Reading a binder interface edit by edit: a minibinder against a cyclophilin-like fold protein

The target is a cyclophilin-like fold protein from Rhodococcus, and the binder is a minibinder of 89 residues.
Target sequence: MDTRFRAVHVSLSLALVTLAAACSSPPEPTVDDEWDRIRIALIVDGQRLTGTLSDTPAGRDLLAQLPLTLTMTDFGSVEKVAELPTSLSITGAPPGADPAPGGIGYYAPWNDLVLYYGDQSYHDGIVRLGTLDGGVDVIGQHTGDLLVEIEHVGD
Starting design, the first working design: MSPPEEVIALIEEAQRYLKEGDDEGLDRIYREIVRIAVEHFPDQDEEARELLASAAAQGEPSVAAQKAFLRKLHRIIGRIRYRQRKAAQ

Folding the sequences together gives this model.
């Protein structure tokens, strides 16, 4: 009697192993090597402060709105805030951040630009935009509403 | 839904009323937010205590005052929610 009717086990073949290996090898081509720095200037109380915006969708969207003139108000004795005219993309941003004094942030829920002049803890909804080179004391020592002019420094 | 998450959702609804110019809808939801926030948050955050005491003392806030309160409260509640999430991990 011919024994040619043997069952062949075709289960748990190599699909699970190859799938795991494929997930471990994504390309890394999306780094924008031509992103040097977005240089900005802030005119505050007749003084010119300089800083840099980060290479992020949010930073590029802010650049596209410059120049800006904003009336900024204090929050929690650690930051000046003002609502932006147009929202920024938060694509790829973490759910929050903890910027240091001198940091430039974006509070996405209210579309706020934020200039940090004091220490604070992590806040949900904060996106890092960049940093000031200096002059944090100029911002923090100003009492009341602060008029800030922001411009791109062409290179 | 936790109280921070509930208040954040109500603030987001209030932002829609602000955008639409619906002052009556804003006033109703603002009062609900203040009531819930006063019940839950003054003992959890010093800025919350100060903000909520000021809001409770105000009779008829303008739309601008309601907006300013909601912006501050949203930031504070987000901080409280973050602390609670970290404590649960």
């Amino acid at each position: 009697m011919d024994t040619r009717f043997r069952a062949v086990h075709v289960s748990l073949s190599l699909a699970l192993v190859t799938l795991a290996a494929a997930c471990s090898s994504p390309p890394e081509p999306t780094v924008d090597d031509e992103w040097d720095r977005i240089r900005i200037a802030l005119i505050v109380d007749g003084q010119r402060l300089t800083g840099t915006l980060s290479d992020t969708p949010a930073g590029r969207d802010l650049l596209a709105q410059l120049p800006l003139t904003l009336t900024m108000t204090d929050f929690g004795s650690v930051e000046k805030v003002a609502e932006l005219p147009t929202s920024l993309s938060i694509t790829g941003a973490p759910p929050g951040a903890d910027p240091a004094p001198g940091g430039i942030g974006y509070y996405a829920p209210w579309n706020d630009l934020v200039l940090y002049y004091g220490d604070q803890s992590y806040h949900d909804g904060i996106v890092r935009l960049g940093t000031l080179d200096g002059g944090v004391d100029v911002i923090g020592q100003h009492t009341g509403d602060l008029l800030v002019e922001i411009e791109h420094v062409g290179d | 839904m936790s109280p921070p998450e509930e208040v954040i959702a109500l603030i987001e609804e209030a932002q829609r009323y602000l955008k639409e110019g619906d002052d009556e809808g804003l006033d109703r939801i603002y009062r609900e937010i203040v009531r819930i926030a006063v019940e839950h948050f003054p003992d959890q955050d010093e800025e919350a205590r100060e903000l909520l005491a000021s809001a409770a003392a105000q009779g008829e806030p303008s739309v601008a005052a309601q907006k300013a309160f909601l912006r501050k409260l949203h930031r504070i509640i987000g901080r409280i929610r973050y602390r609670q999430r970290k404590a649960a991990q």
The structures and the outcomes below are all computed, not measured, so experiments could give different answers.

Is the R71E, K72E mutant predicted to be the better binder here? Both residues sit on the binder's helix 4. R71 lies against the target's W110 and forms a salt bridge with the target's D112, while K72 rests on the target's F75.

No, it is predicted to be far worse, and the working design stays as it is. The model finds no reliable way to dock this mutant, so there are no new contacts to read. A likely reason is charge: both edits turn a positive side chain negative, and at position 71 that sets an acid against D112.

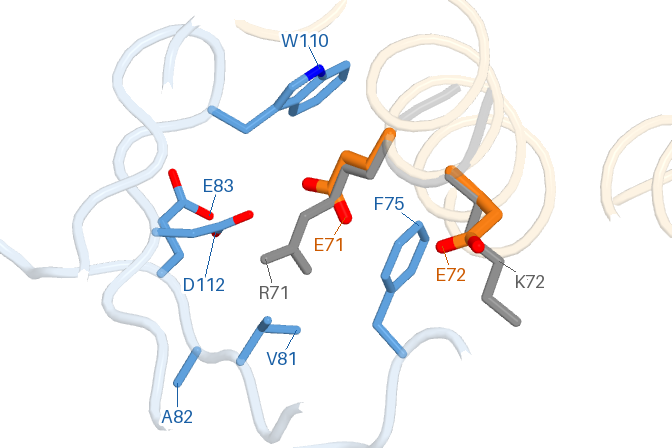
Close-up of the R71E, K72E mutant laid onto the working design's pose, with the old side chains in gray, the new ones in orange and target residues including F75, W110 and D112 in blue. Dashes in these pictures mark polar contacts in a single prediction; the text follows the consensus of the predictions, so the two can differ.

State how the edits Q15E, E47H and K72R, made together, alter the interaction between binder and target. On helix 1, Q15 hydrogen-bonds to the backbone of the target's P109 and touches W110. On helix 3, E47 only grazes the target's G76. K72 rests on the target's F75.

The interaction is greatly diminished, by prediction, and the working design is kept. Again no dependable docked arrangement emerges. K72R preserves charge, so the negative charge brought by Q15E may matter more, since this face of the target already carries acids such as E83 and D112. The three edits are not separated, however.

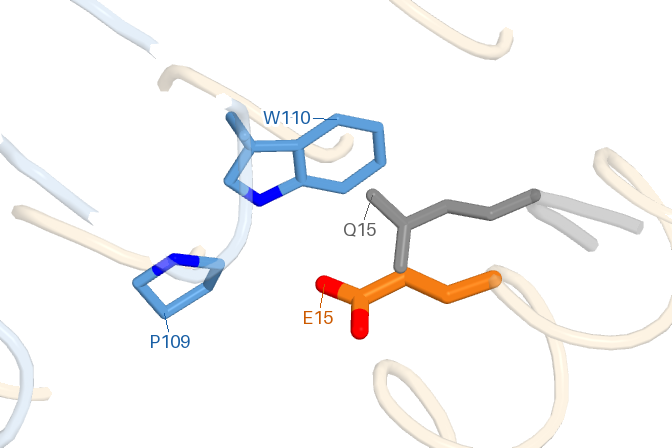
Close-up of the Q15E edit, with the target's P109 and W110.

If it isn't too much trouble, could you say whether E47L with L70W is likely to hurt the interaction with the target? E47 has only its slight contact with the target's G76. L70, on helix 4, nestles against the target's W110.

Yes, it likely hurts it badly, according to the prediction, and the working design is unchanged. The mutant has no trustworthy pose. Tryptophan is much bulkier than leucine, so it may not fit in the space that L70 fills beside W110.

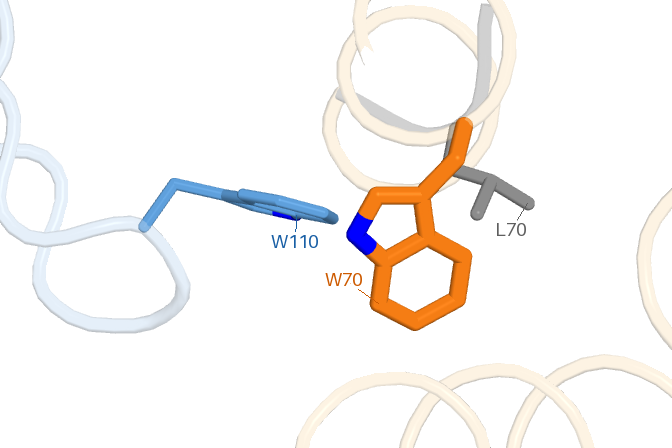
Close-up of the L70W edit laid onto the working design's pose, with the target's W110.

If Y82K and R85Y were made, would you expect the result to be a stronger or a weaker binder? Both positions are on helix 4. Y82 lies against the target's Y122, and R85 forms a salt bridge with the target's D124.

Much weaker, the model predicts, so the working design carries on. K82 has little left of the contact with Y122, and Y85 has no lasting contact with the target. Elsewhere, the binder's I11 loses W110 and its R81 loses a salt bridge with D124. Lysine has no ring to set against Y122 and tyrosine has no positive charge to offer D124, which may explain part of the loss.

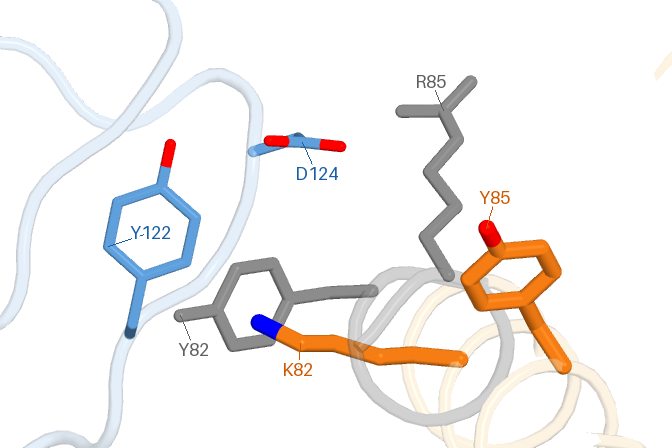
Close-up of the Y82K and R85Y edits, with the target's Y122 and D124.

Is the pair K67Y, R75N predicted to be deleterious to binding of the target? On helix 4, K67 forms a salt bridge with the target's E83 and touches W110. R75 reaches more of the target: it lies on F75 and Y107, forms a salt bridge with E79 and hydrogen-bonds to H123.

Yes, deleterious by a wide margin in the prediction, and the working design stands. The docking is too uncertain to describe any contacts. Asparagine is small and uncharged, so it probably offers neither the charge nor the broad surface that arginine has at position 75.

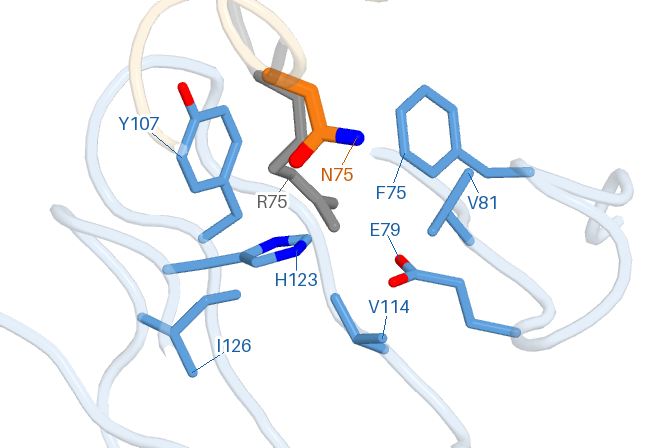
Close-up of the R75N edit laid onto the working design's pose, with target residues including F75, E79, Y107 and H123.

Is the I11V, R71Y mutant predicted to bind the target worse? I11, on helix 1, touches the target's W110. R71 shares that tryptophan and also holds its salt bridge with D112.

Yes, far worse, as predicted, and the working design is retained. The model cannot place the mutant with any confidence. I11V is a modest trim from one greasy side chain to a smaller one, whereas tyrosine at 71 cannot form a salt bridge with D112, so the second edit is the likelier culprit. The pair does not prove it.

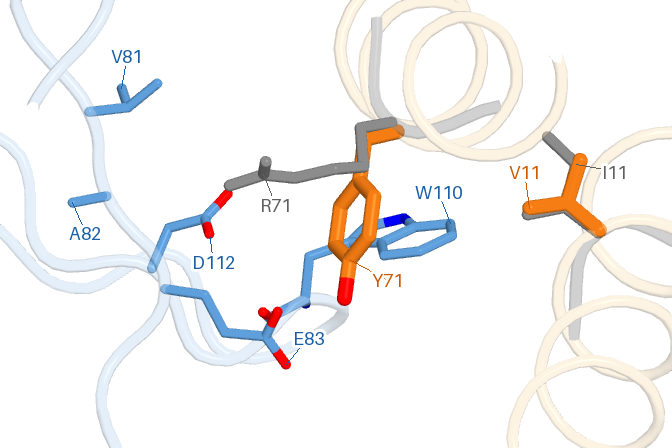
Close-up of the I11V and R71Y edits laid onto the working design's pose, with target residues including E83, W110 and D112.

Is the L70M, R71D mutant predicted to be the better binder? L70 lies against the target's W110, and its neighbor R71 touches W110 too while pairing with D112.

No, it is predicted to be far worse, and the working design does not change. No clear pose is found. Aspartate at 71 would bring a negative charge toward the target's own D112, a plausible source of repulsion. The share owed to L70M is unknown.

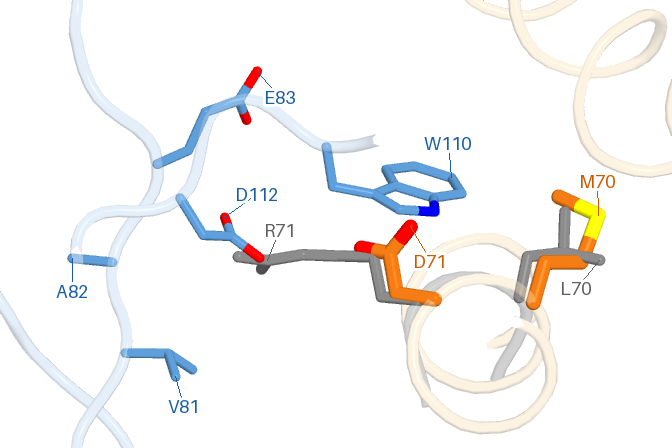
Close-up of the L70M and R71D edits laid onto the working design's pose, with target residues including E83, W110 and D112.

State how Q15L together with Y82M alters the interaction between binder and target. Q15 hydrogen-bonds to the backbone of the target's P109 and touches W110, and Y82 lies against the target's Y122.

The interaction is diminished, by prediction, and the working design stays in place. L15 still touches W110 and M82 still touches Y122, but the bond to P109 is gone. The binder's R75 gains hydrogen bonds to Q120 and H123, while I11 loses W110. Leucine's side chain has no polar group to replace the lost bond, which may be part of the cost.

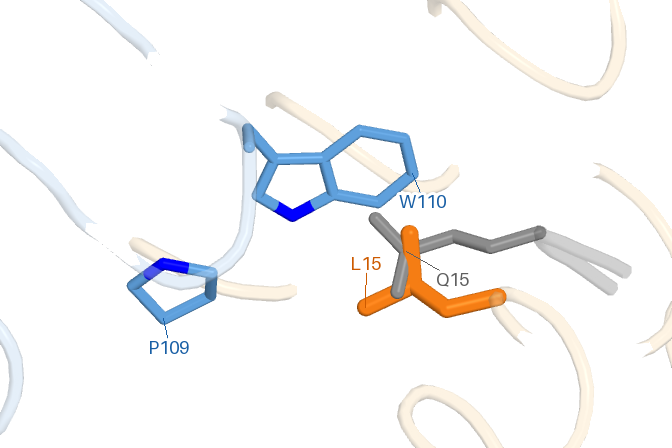
Close-up of the Q15L edit, with the target's P109 and W110.

Could you say whether Q15K with A65E is likely to hurt the interaction? Q15 has the contacts just described, with P109 and W110. A65, on helix 4, has no steady contact with the target.

No, it should actually help, the model predicts, and this mutant becomes the working design. K15 keeps both the hydrogen bond to the backbone of P109 and the contact with W110, and E65 still touches nothing lasting. The listed contacts therefore do not explain the gain. Lysine's positive charge may suit the acidic surroundings on the target, but A65E came along and could have contributed.

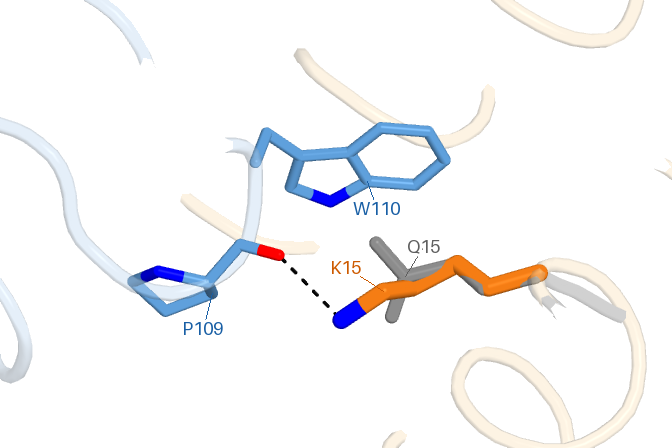
Close-up of the Q15K edit, with the target's P109 and W110.

If K15I and R79K were made, would you expect the result to be a stronger or a weaker binder? K15 hydrogen-bonds to the backbone of P109 and touches W110. R79, on helix 4, hydrogen-bonds to the target's H123 and lies against it.

Much weaker, by prediction, so K15 and R79 both stay. I15 keeps W110 but not the bond to P109, and K79 keeps only its contact with H123. I11 also loses W110, and R75 loses a backbone hydrogen bond to the target's Y107. Isoleucine's side chain, like leucine's, has no polar group for P109, which probably counts against it.

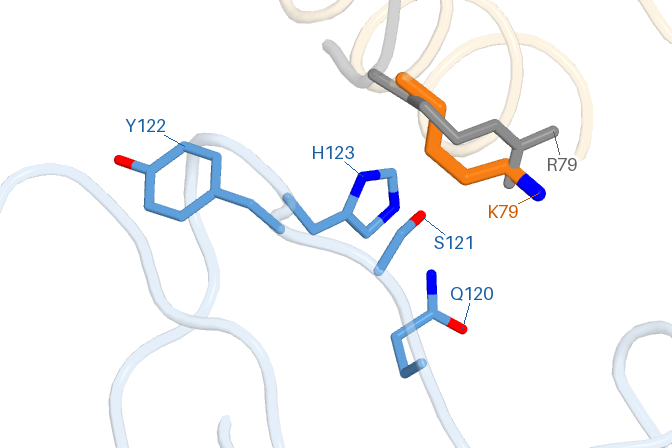
Close-up of the R79K edit, with the target's Q120, S121, Y122 and H123.

Are the edits K15Q, E32I and H40N, taken together, predicted to be deleterious to binding? K15 contacts P109 and W110 as before. E32 and H40, both on helix 2, have no steady contact with the target.

Yes, deleterious in the prediction, and the working design is kept. Q15 makes the same two contacts as K15, and positions 32 and 40 remain without any. The binder's I76 gains the target's F75, while R75 loses its hydrogen bond and packing with H123. The loss of lysine's charge is one possible reason, in line with the earlier gain from Q15K, though three edits changed at once.

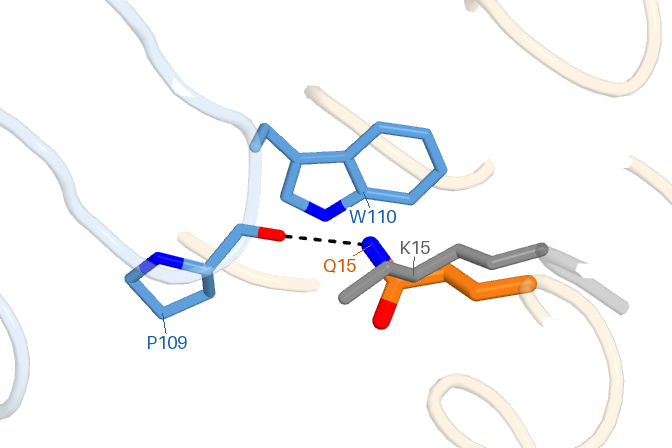
Close-up of the K15Q edit, with the target's P109 and W110.

Is the R71V, K72P, Y82V mutant predicted to bind the target worse? All three edits fall on helix 4, where R71 holds W110 and D112, K72 rests on F75, and Y82 lies against Y122, all of them target residues.

Yes, far worse, as predicted, and the working design is untouched. The model gives no usable pose. Proline fits poorly within a helix, so K72P may disturb the very segment that presents these side chains.

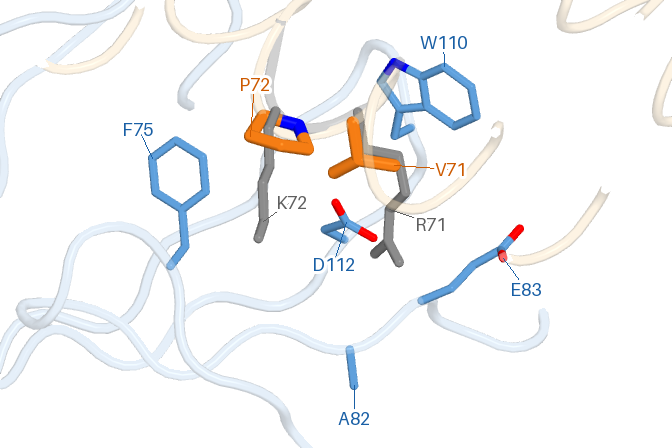
Close-up of the R71V and K72P edits laid onto the working design's pose, with target residues including F75, W110 and D112.

Is the R79H, R83L mutant predicted to be the better binder? R79 hydrogen-bonds to the target's H123 and lies against it. R83, also on helix 4, has no steady contact with the target.

Yes, it is predicted to be better, and it becomes the working design. H79 still touches H123 but now hydrogen-bonds to the backbone of the target's Y122. R71 gains contact with the target's F75, and G78 gains a backbone-to-backbone hydrogen bond with D124, while R75 gives up H123. Histidine is polar and aromatic, so it can plausibly serve both roles at 79. L83 still touches nothing lasting, and the two edits are not separated.

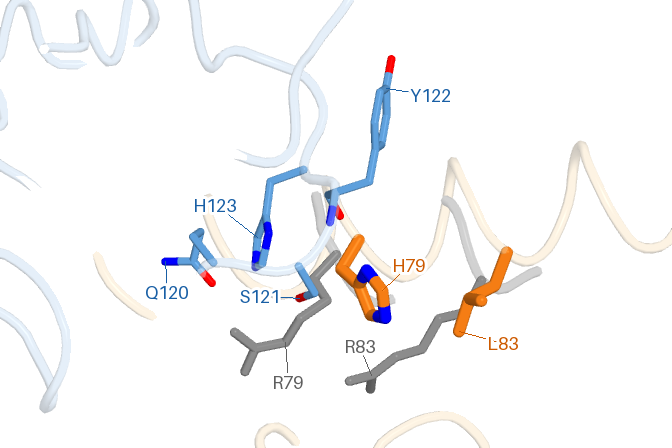
Close-up of the R79H and R83L edits, with the target's Q120, S121, Y122 and H123.

State how R75F, H79R and R81K alter the interaction. R75 touches the target's F75 and Y107, forms salt bridges with E79 and D112, and hydrogen-bonds through its backbone to Y107. H79 bonds to the backbone of Y122 and touches H123. R81 forms a salt bridge with D124.

The interaction is enhanced, by prediction, and this mutant is the new working design. The binder's F75 gives up both salt bridges but now touches the target's F75, Y107, Q120, H123 and I126, keeping the backbone bond to Y107. R79 returns to its hydrogen bond and packing with H123, and K81 has only a faint contact with D124. A large aromatic side chain probably suits the rings gathered around position 75, though the edits came as a set.

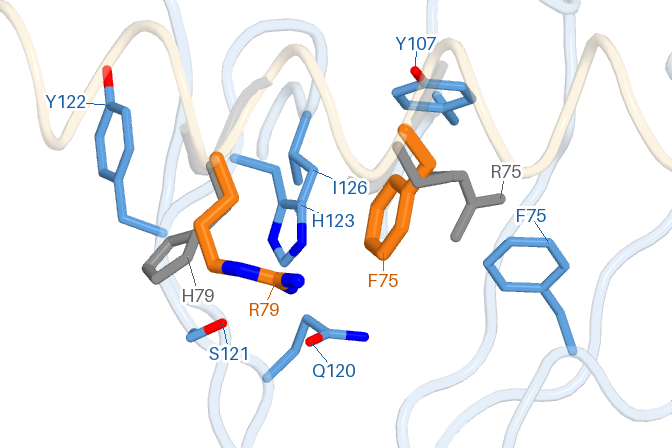
Close-up of the R75F and H79R edits, with target residues including F75, Y107, Q120, H123 and I126.

Could you say whether V38D, K72R and F75R are likely to hurt the interaction? V38, on helix 2, has no steady contact with the target. K72 rests on the target's F75, and the binder's own F75 has the broad set of contacts just listed.

Yes, they likely hurt it badly, the model predicts, and the working design keeps its phenylalanine. R75 regains its salt bridges with E79 and D112 but loses Q120, H123 and I126. R72 has only a weak hold on the target's F75, I11 loses W110, and D38 touches nothing lasting. Hydrophobic aromatic surface may be worth more than charge at position 75, although K72R could share the blame.

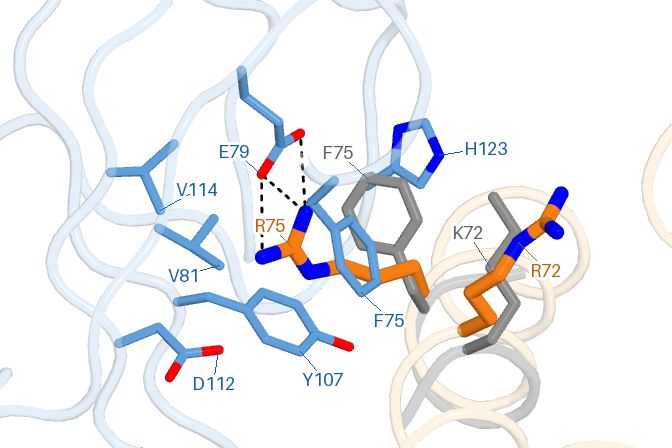
Close-up of the F75R and K72R edits, with target residues including F75, E79, Y107, D112 and H123.

If K72V and R79K were made, would you expect the result to be stronger or weaker? K72 touches the target's F75, and R79 hydrogen-bonds to H123 and lies against it.

Much weaker, according to the prediction, so neither edit is carried forward. The docked position is not well defined. Valine is shorter than lysine and uncharged, so it may not reach the target's F75 as well, but the pair leaves the cause open.

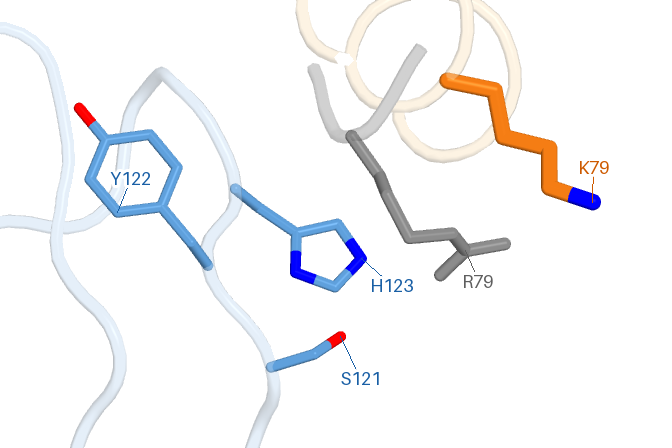
Close-up of the R79K edit laid onto the working design's pose, with the target's S121, Y122 and H123.

Is the pair L70Q, H74Y predicted to be deleterious to binding? L70 lies against the target's W110. H74, one turn further along helix 4, touches P109 and W110, hydrogen-bonds to W110, and bonds through its backbone to Y107.

Yes, strongly deleterious in the prediction, and the working design remains. No convincing pose is produced. Glutamine puts a polar group where greasy leucine met W110, a likely penalty, while the effect of H74Y cannot be told apart.

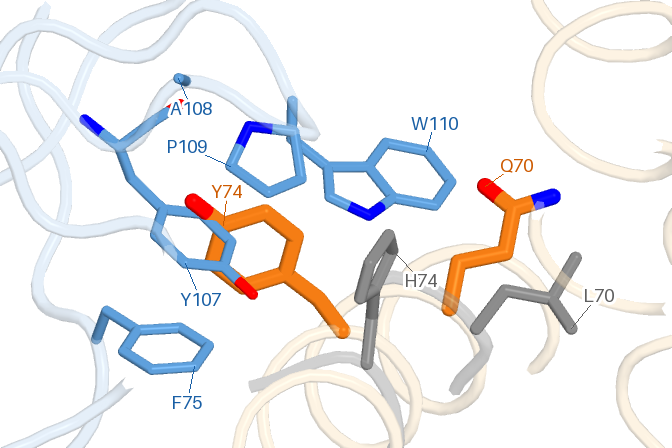
Close-up of the L70Q and H74Y edits laid onto the working design's pose, with target residues including Y107, P109 and W110.

Is the K67M, R79S mutant predicted to bind the target worse? K67 forms a salt bridge with the target's E83 and touches W110. R79 has its hydrogen bond and packing with H123.

No, about equally, as predicted, and the working design is left as it was. M67 keeps W110 but loses E83, S79 keeps H123 without the hydrogen bond, and L18 on helix 1 loses W110. Methionine's greasy side chain may make up at W110 for some of what the lost charge cost, but the contacts alone do not show why the balance comes out even.

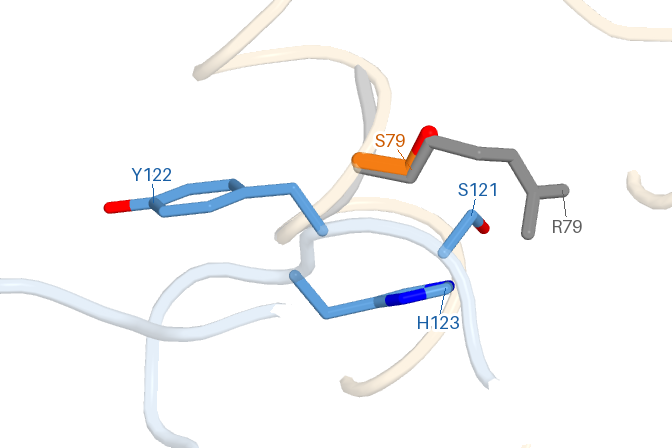
Close-up of the R79S edit, with the target's S121, Y122 and H123.

The best design overall is therefore the mutant that brought in R75F, predicted to be far better than the start. It carries Q15K, A65E, R75F, R81K and R83L, with position 79 back to arginine.
Final design: MSPPEEVIALIEEAKRYLKEGDDEGLDRIYREIVRIAVEHFPDQDEEARELLASAAAQGEPSVAEQKAFLRKLHFIIGRIKYLQRKAAQ

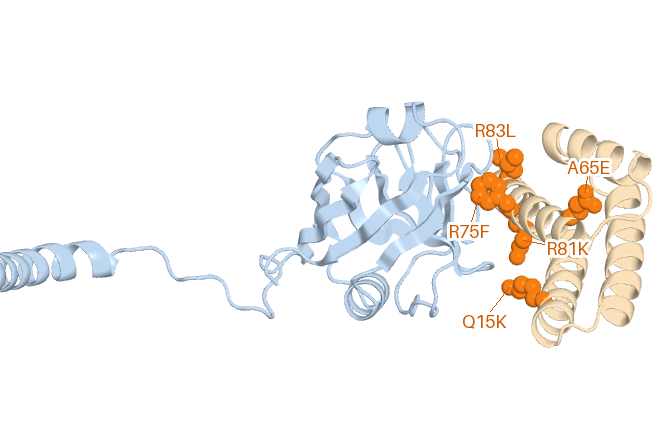
The whole final complex, with the target in pale blue, the binder in pale orange and the side chains that differ from the start as orange spheres.

What does this target want from a binder? The predictions favor a greasy cluster around the target's W110, formed by I11, L18 and L70, with K15 beside it. At 15, lysine does best: glutamine makes the same contacts but ranks lower, and leucine, isoleucine and glutamate all appear in losing mutants. L70 is best left alone, since tryptophan, methionine and glutamine each came with a large predicted loss, though never as single edits.

Position 71 calls for arginine, which can meet both W110 and D112; acids, tyrosine and valine there all belong to failing combinations. Lysine at 72 is likewise the safe choice, as every mutant that changed it fell far behind. At 75, a large aromatic side chain looks best, facing the target's F75, Y107 and H123. Near the end of helix 4, Y82 for the target's Y122 and R85 for D124 are worth keeping.

Other places are more forgiving. Position 79 accepts arginine or histidine, and serine there with methionine at 67 costs nothing overall in the prediction, so the salt bridge to E83 seems dispensable in that setting. Above all, the predictions advise against negative charge facing the target's acids, polar groups in place of L70, and proline within helix 4. Most edits were tested in company, so these lessons are strongest where several mutants agree.